The target was a PhnB-like domain-containing protein from Actinomycetes, possibly a single domain of a longer chain. Its binding site spanned strands, a helical stretch and loops, with many aromatic and aliphatic side chains. The binder was a nanobody, numbered here sequentially like the target.

Target sequence: MSFLVSCTDQDEVDYYWSRLTDGGQESQCGWCKDRYGLSWQIVPERLFELLTDPEPARAVAATKAMRGMRKIVIADLEEAVGQV

Starting nanobody: QVKLEESGGGLVQAGGSLRLSCAASGRTYSIDVMGWFRQTPGKERELVAAIRWDTGKTHYADSVKGRFTISRDNAKSTVYLQMNSLKPEDTAVYYCAALTLRPLQWYWGPGTQVTVSS

The predicted pose of the binder on its target:
């Protein structure tokens, strides 16, 4: 049970992540809980593009990179996808 | 820039029901989440229920699941909390809350007292 926050860039991801996890808890794949116990997922729009990339190897690389993250870092997703 | 007004609180016997209402005014088009929190003296506000304004997706505290129902009327910018099977431990000041995401900002109502007698 979580509320989605769709972000346009890394600055927005960082903004929501820092403020929502302050007094809360980080989790994997962009999930977190805030200080009130609400669950959020903080996701850049770019992640959705990469996860739905028509080249399967690129989508798989993005998925694998995301699973290794707490806060989503766009540059690390791009790097993982670029090594395919 | 969002103003909230609660109504519907009061005194009720255990096992009874109450329905709270919260009307939002001001920049209501920017509201992303509305919800209800409660607070007893000396404790932090705790989440009771929340609803995502655009999708209607809900979240409940474990202590109220199956007894409380949050709902919305988007045309009236109003959120409701139907509280059934009330228990003395539900006694608290209930606060309506609204959250905007851009910018990230919480807005709070003045609160309404709910007292459940045993």
């Amino acid at each position: 049970m979580s509320f989605l926050v769709s972000c346009t860039d890394q600055d927005e991801v960082d903004y929501y992540w820092s403020r929502l996890t302050d007094g809360g808890q980080e989790s994997q794949c962009g999930w977190c809980k805030d200080r009130y116990g609400l669950s959020w997922q903080i996701v850049p729009e770019r992640l959705f593009e990469l996860l739905t990339d028509p080249e399967p190897a690129r989508a798989v690389a993005a998925t694998k990179a995301m699973r290794g993250m707490r806060k989503i870092v766009i540059a690390d997703l791009e790097e993982a996808v670029g090594q395919v | 820039q969002v103003k909230l007004e609660e109504s519907g609180g009061g005194l009720v016997q255990a096992g009874g029901s109450l329905r709270l209402s919260c009307a939002a005014s001001g920049r209501t088009y920017s509201i992303d989440v509305m919800g209800w929190f409660r607070q007893t003296p000396g404790k932090e506000r705790e989440l009771v229920a929340a609803i995502r304004w655009d999708t209607g997706k809900t979240h409940y505290a474990d202590s109220v699941k199956g007894r409380f129902t949050i709902s919305r009327d988007n045309a009236k910018s109003t959120v409701y909390l139907q509280m059934n099977s009330l228990k003395p431990e539900d006694t608290a000041v209930y606060y309506c809350a609204a959250l905007t995401l851009r910018p990230l900002q919480w807005y709070w109502g003045p609160g309404t007292q709910v007292t459940v007698s045993s």

All structures and binding outcomes here were computed, with no affinity measurements behind them.

At the start, the nanobody's CDR1 and CDR2 met target Phe3, while framework residues covered target Tyr36 and Leu38. CDR3 reached across target Trp40 to the helical residues from Glu12 to Leu20. Each round tested substitutions in the incumbent, the best design up to that point.

## Round 1: positions 50 and 102

Ala50 to Tyr with Arg102 to Met seemed to diminish predicted affinity greatly. The variant could not be placed reliably on the target. Ala50 had rested against target Phe3, while Arg102 had formed a salt bridge with target Glu12 and a hydrogen bond to the Ser6 backbone. Methionine's side chain can do neither, and tyrosine may have been too bulky. The starting design stayed.

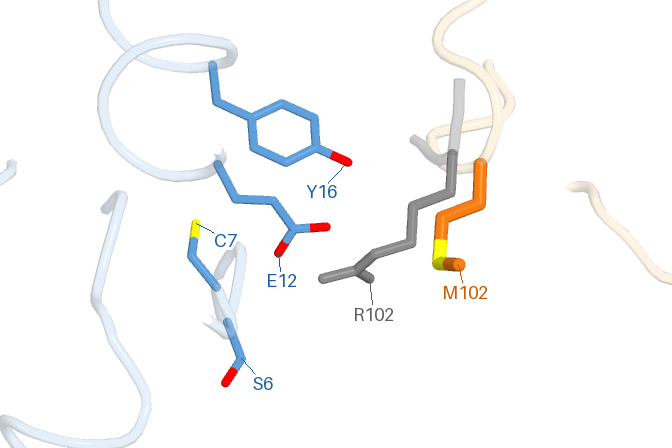
Arg102 to Met, overlaid on the earlier pose near target Ser6, Glu12 and Tyr16, with the old side chain gray, the new one orange and target residues blue. In every panel, a dashed line is a polar contact in that particular model; a bond that most other predictions lack is treated as absent in the text.

## Round 2: positions 33 and 53

What Val33 to Ala and Trp53 to Val did, basically, was boost predicted binding. Ala33 still met target Phe3, and position 53 made no lasting contact either way. Nearby, Leu99 gained target Phe3, Leu104 gained Trp40, and Ala50 traded Phe3 for Met1. Leu101 stopped packing against target Tyr16, and Arg52 lost its hydrogen bond to the Leu4 backbone. Smaller side chains may have let the loops resettle. This variant became the incumbent.

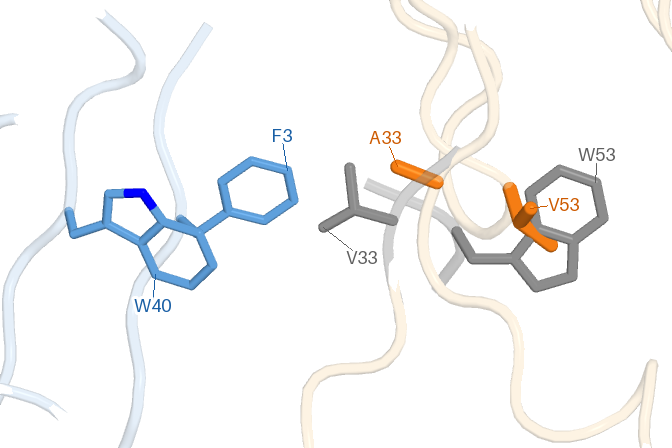
Val33 to Ala and Trp53 to Val, with target Phe3 and Trp40.

## Round 3: positions 54 and 101

Applied to the incumbent, Asp54 to Glu and Leu101 to Ile strongly favored predicted binding. Ile101 kept leucine's contact with target Trp40 and its backbone hydrogen bond to Tyr16, and also reached Phe3. Isoleucine branches closer to the backbone, which may have suited this aromatic surface. Position 54 had no persistent contact, but its contribution could not be separated. Both substitutions were carried forward.

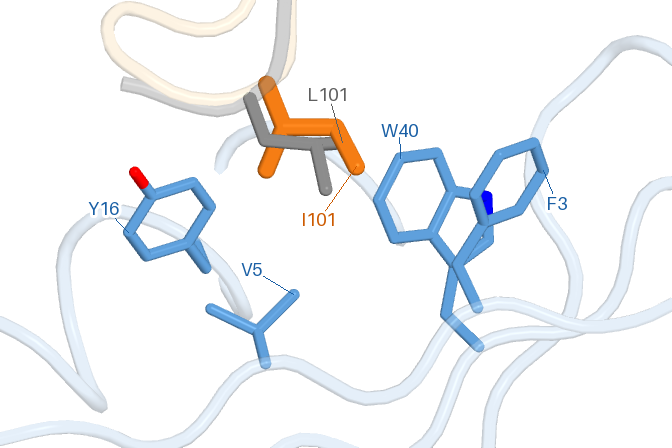
Leu101 to Ile among target Phe3, Val5, Tyr16 and Trp40.

## Round 4: positions 102 and 104

Arg102 to Gln with Leu104 to Phe pushed predicted binding sharply downward. Neutral, shorter Gln102 only grazed target Ser6 and Tyr16, giving up both the Glu12 salt bridge and the Ser6 hydrogen bond. Phe104 reached target Arg19 but lost leucine's packing and backbone hydrogen bond with Tyr15. Binder His59 also left target Leu38. The lost polar anchors probably mattered, and the incumbent stood.

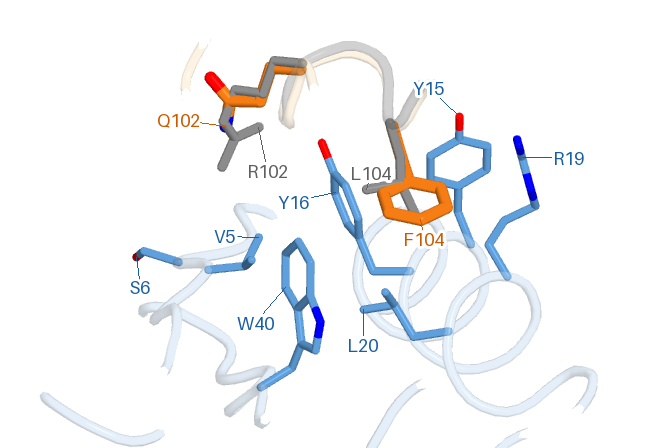
Arg102 to Gln and Leu104 to Phe, with target Ser6, Tyr15, Tyr16, Arg19 and Trp40.

## Round 5: positions 51 and 106

With Ile51 changed to Gly and Trp106 to Val, predicted binding was much poorer. Tryptophan had covered target Tyr36 and Leu38, whereas valine, apparently too short, held neither. Position 51 merely brushed target Met1 in both forms, although glycine could have loosened the nanobody's own fold. Neither substitution was kept.

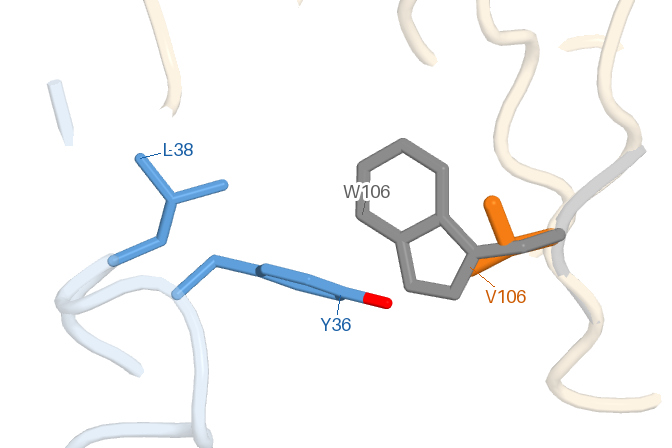
Trp106 to Val beside target Tyr36 and Leu38.

## Round 6: positions 51 and 104

The predicted call on Ile51 to Phe with Leu104 to Phe was reduced binding. Phe51 still only skimmed target Met1. Phe104 retained leucine's contacts, including the Tyr15 hydrogen bond, and added target Arg19, but binder Leu47 and His59 both lost target Leu38. Extra bulk may have shifted the nanobody. The milder drop than in round 4 was consistent with Arg102 mattering there. The incumbent remained.

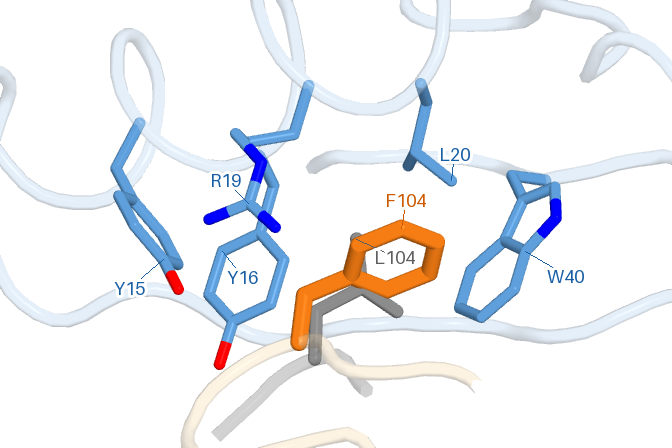
Leu104 to Phe among target Tyr15, Tyr16, Arg19, Leu20 and Trp40.

## Round 7: positions 58 and 101

Thr58 to Ile with Ile101 to Tyr seemed to diminish predicted affinity severely. No trustworthy bound arrangement emerged. Thr58 had been marginal, near target Met1, whereas Ile101 had fitted against Phe3 and Trp40 with its backbone bonded to Tyr16. A tyrosine ring plausibly overfilled that space, and the pair was dropped.

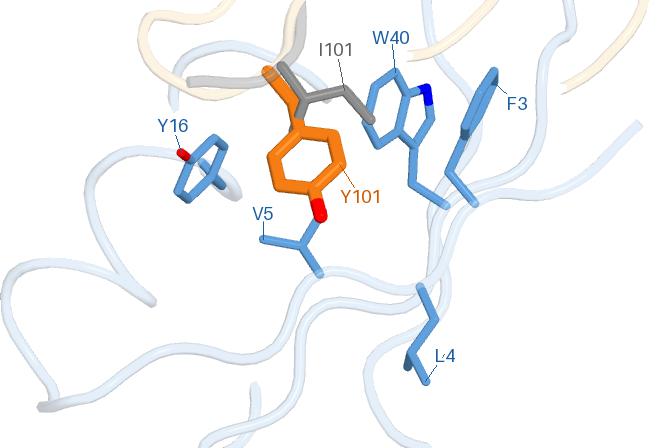
Ile101 to Tyr near target Phe3, Val5, Tyr16 and Trp40.

## Round 8: positions 101 and 103

What Ile101 to Arg and Pro103 to Leu did was reduce predicted binding drastically. The modelled complex was too uncertain to interpret. Arginine would have brought a long, charged chain to isoleucine's nonpolar seat by target Phe3 and Trp40. Pro103 had hardly met target Tyr15, but its ring may have held CDR3 in shape. The incumbent was unchanged.

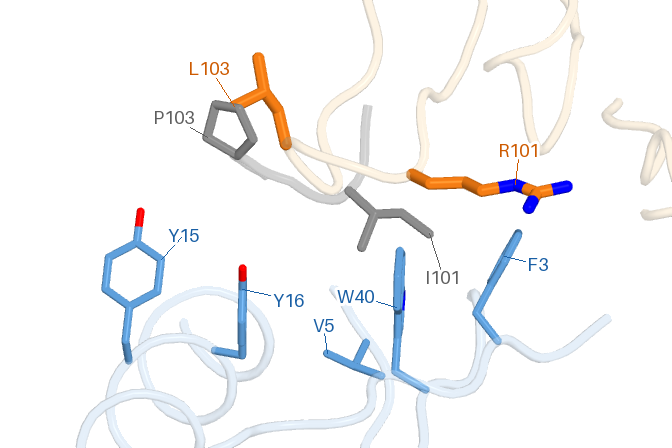
Ile101 to Arg and Pro103 to Leu, with target Phe3, Tyr15, Tyr16 and Trp40.

## Round 9: positions 101 and 102

Applied to the incumbent, Ile101 to Leu and Arg102 to Tyr strongly disfavored predicted binding. Leu101 preserved isoleucine's contacts. Tyr102 lay against target Val5 and Tyr16 and still bonded to the Ser6 backbone, but could not replace the Glu12 salt bridge. Leu104 lost its hydrogen bond to target Tyr15, and Trp108 left Tyr36. New packing apparently did not make up for these losses, and the variant was discarded.

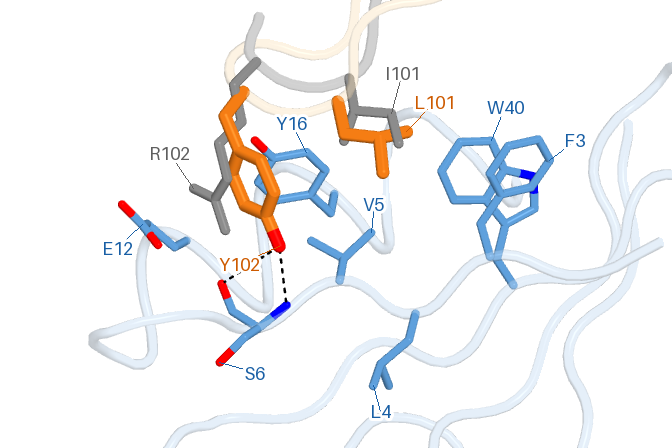
Ile101 to Leu and Arg102 to Tyr, with target Phe3, Val5, Ser6, Glu12, Tyr16 and Trp40.

## Round 10: positions 99 and 106

Leu99 to Ile with Trp106 to Tyr pushed predicted binding downward. Ile99 kept target Trp40 but lost Phe3. Tyr106 kept target Tyr36 and exchanged Leu38 for a hydrogen bond to Asp34. Binder His59 also lost Leu38, while Leu47 gained a backbone hydrogen bond with Tyr36. The new bonds seemingly failed to offset the lost nonpolar contact, so the incumbent held.

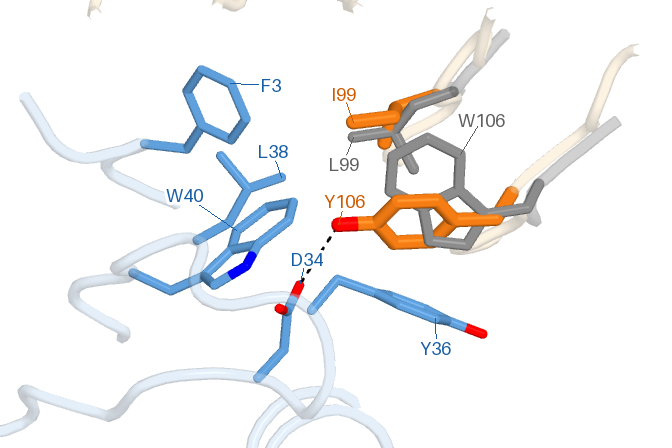
Leu99 to Ile and Trp106 to Tyr, with target Phe3, Asp34, Tyr36, Leu38 and Trp40.

## Round 11: positions 102 and 104

With Arg102 changed to Pro and Leu104 to Val, binding was expected to be far poorer. No dependable pose was found. Proline removed the charge that paired with target Glu12 and restricted the backbone. Valine probably lacked leucine's reach across target Tyr15, Tyr16, Leu20 and Trp40. Both were set aside.

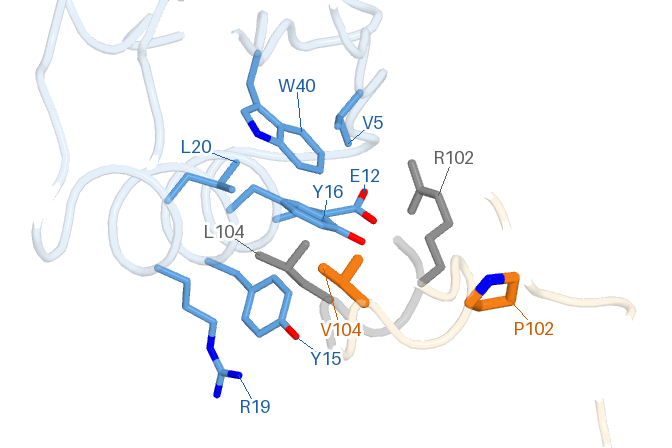
Arg102 to Pro and Leu104 to Val, overlaid on the earlier pose by target Glu12, Tyr15, Tyr16, Leu20 and Trp40.

## Round 12: positions 99 and 103

For Leu99 to Arg with Pro103 to Ile, the predicted call was greatly reduced binding. The variant's placement was uncertain. Leucine had bridged target Phe3 and Trp40, where a charge was probably costly to bury. Losing the proline, which only brushed target Tyr15, may also have relaxed the loop. The incumbent stayed.

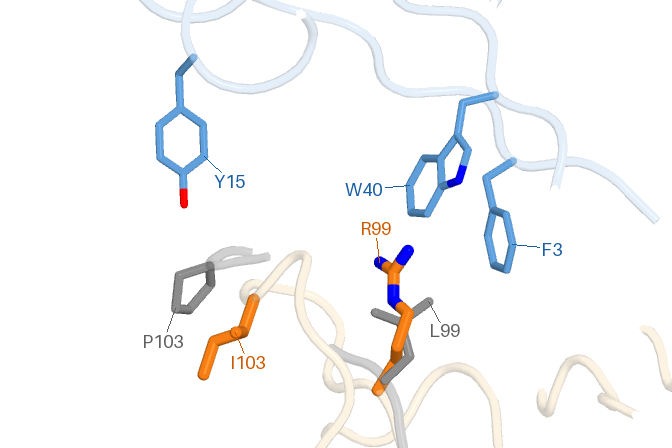
Leu99 to Arg and Pro103 to Ile, overlaid on the earlier pose by target Phe3, Tyr15 and Trp40.

## Round 13: positions 58 and 101

Thr58 to Ile with Ile101 to Val seemed to leave predicted affinity about intact. Position 58 lost its faint contact with target Met1. Val101 gave up target Phe3 but kept Trp40 and the backbone hydrogen bond to Tyr16. Because round 7 also carried Ile58, its collapse could be traced to having tyrosine at 101, where compact valine was tolerated. The incumbent was retained.

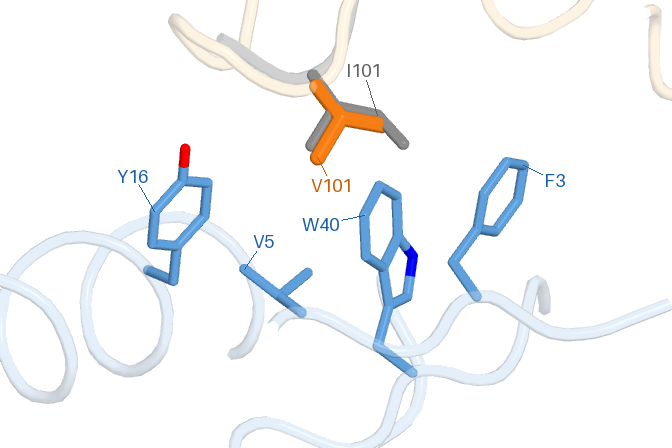
Ile101 to Val among target Phe3, Val5, Tyr16 and Trp40.

## Round 14: positions 50 and 104

What Ala50 to Pro and Leu104 to Tyr did was cut predicted binding heavily. No convincing complex resulted. Ala50 had touched target Met1, and proline could have distorted the nanobody strand there. Tyrosine brought bulk and a hydroxyl to leucine's largely nonpolar site among target Tyr15, Tyr16, Leu20 and Trp40. Either could have been responsible, and neither was kept.

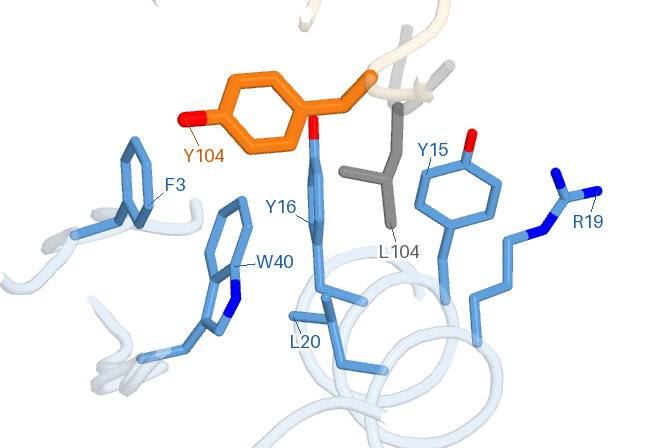
Leu104 to Tyr, overlaid on the earlier pose among target Tyr15, Tyr16, Leu20 and Trp40.

## Round 15: positions 101 and 103

Applied to the incumbent, Ile101 to Thr and Pro103 to Val markedly disfavored predicted binding. Thr101 still met target Phe3 and Trp40, but the backbone hydrogen bond to Tyr16 passed to Arg102, and Leu104 lost its bond to Tyr15. Val103, like proline, only grazed Tyr15. Threonine resembles the tolerated valine in shape, so its polarity or the missing proline may have unsettled the loop. The incumbent stood.

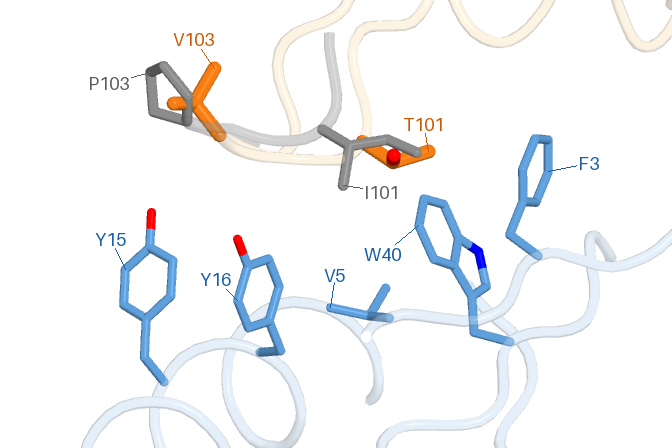
Ile101 to Thr and Pro103 to Val, with target Phe3, Tyr15, Tyr16 and Trp40.

## Round 16: positions 99 and 102

Leu99 to Glu with Arg102 to Asn pushed predicted binding steeply downward. The nanobody could not be positioned with confidence. Glutamate put a negative charge where leucine had met target Phe3 and Trp40. Asparagine lacked the length and charge with which arginine had linked target Ser6 and Glu12. The pair was dropped.

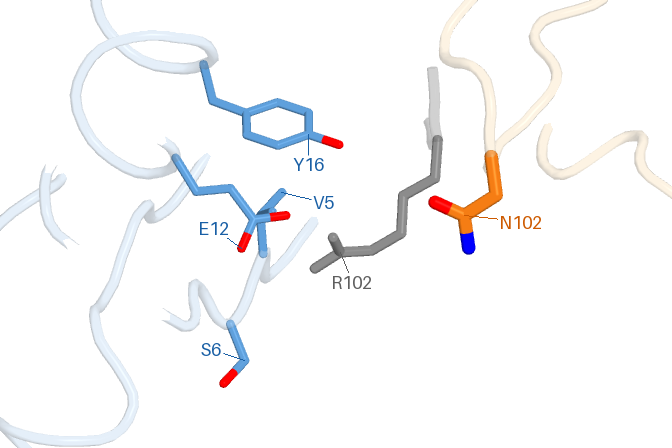
Arg102 to Asn, overlaid on the earlier pose near target Ser6, Glu12 and Tyr16.

## Round 17: positions 105 and 106

With Gln105 changed to Glu and Trp106 to Tyr, predicted binding was better. Glutamine had made no stable contact, whereas Glu105 lightly touched target Arg19, suggesting charge attraction without a settled salt bridge. Tyr106 lay against target Tyr36 and Asp34 and hydrogen-bonded to the latter. Positions 47, 59 and 106 all lost target Leu38, and Ile101 lost Phe3. The contrast with round 10, which also had Tyr106, could have reflected Glu105, the retained Leu99, or both. This variant became the incumbent.

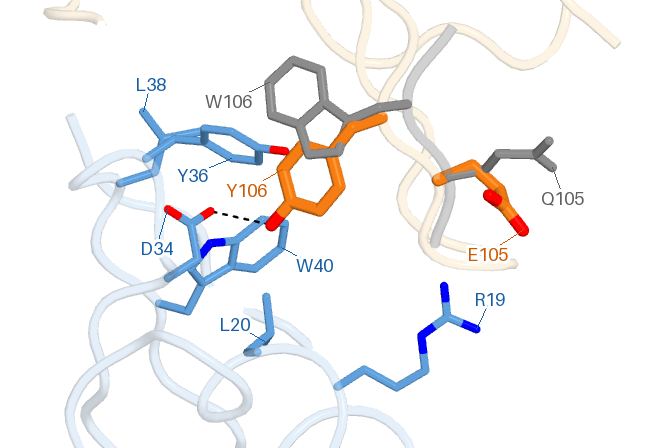
Gln105 to Glu and Trp106 to Tyr, with target Arg19, Asp34, Tyr36 and Leu38.

## What the predictions favored

The best design came from round 17 and carried Ala33, Val53, Glu54, Ile101, Glu105 and Tyr106. It had a confidently modelled interface and far better predicted binding than the start.

Final nanobody: QVKLEESGGGLVQAGGSLRLSCAASGRTYSIDAMGWFRQTPGKERELVAAIRVETGKTHYADSVKGRFTISRDNAKSTVYLQMNSLKPEDTAVYYCAALTIRPLEYYWGPGTQVTVSS

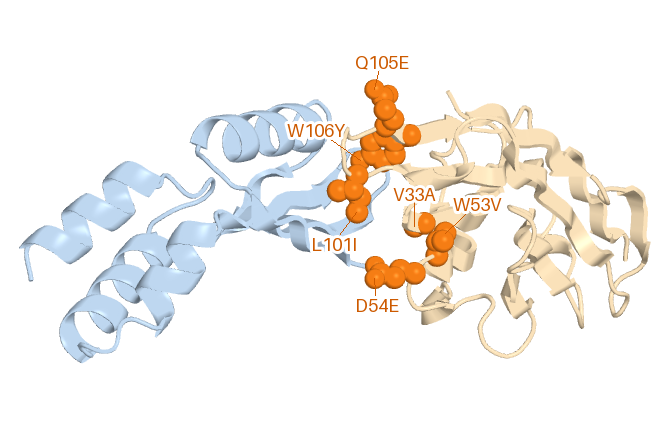
The whole final complex, with the target pale blue, the binder pale orange and the side chains that differ from the start as orange spheres.

Since substitutions came in pairs, most preferences were inferences. CDR3 carried much of the interface, and the predictions favored aliphatic side chains against the target's aromatic surface: Leu99 on Phe3 and Trp40, isoleucine or valine at 101 on Trp40, and Leu104 on Tyr16, Leu20 and Trp40. The backbones of 101 and 104 also hydrogen-bonded to the target helix.

They favored Arg102 for pairing with target Glu12 and the Ser6 backbone, and Pro103, probably for loop shape. Position 106 suited an aromatic ring against target Tyr36, with tyrosine also reaching Asp34, and an acid at 105 was compatible with target Arg19. Outside CDR3, small residues at 33 and 50 accommodated target Phe3 and Met1, while framework Phe37 and Trp108 covered Tyr36.

The changes to avoid, on these predictions, were charges at 99 or 101, tyrosine or threonine at 101, aromatic or shorter residues at 104, a small residue at 106, and replacement of Arg102 or Pro103.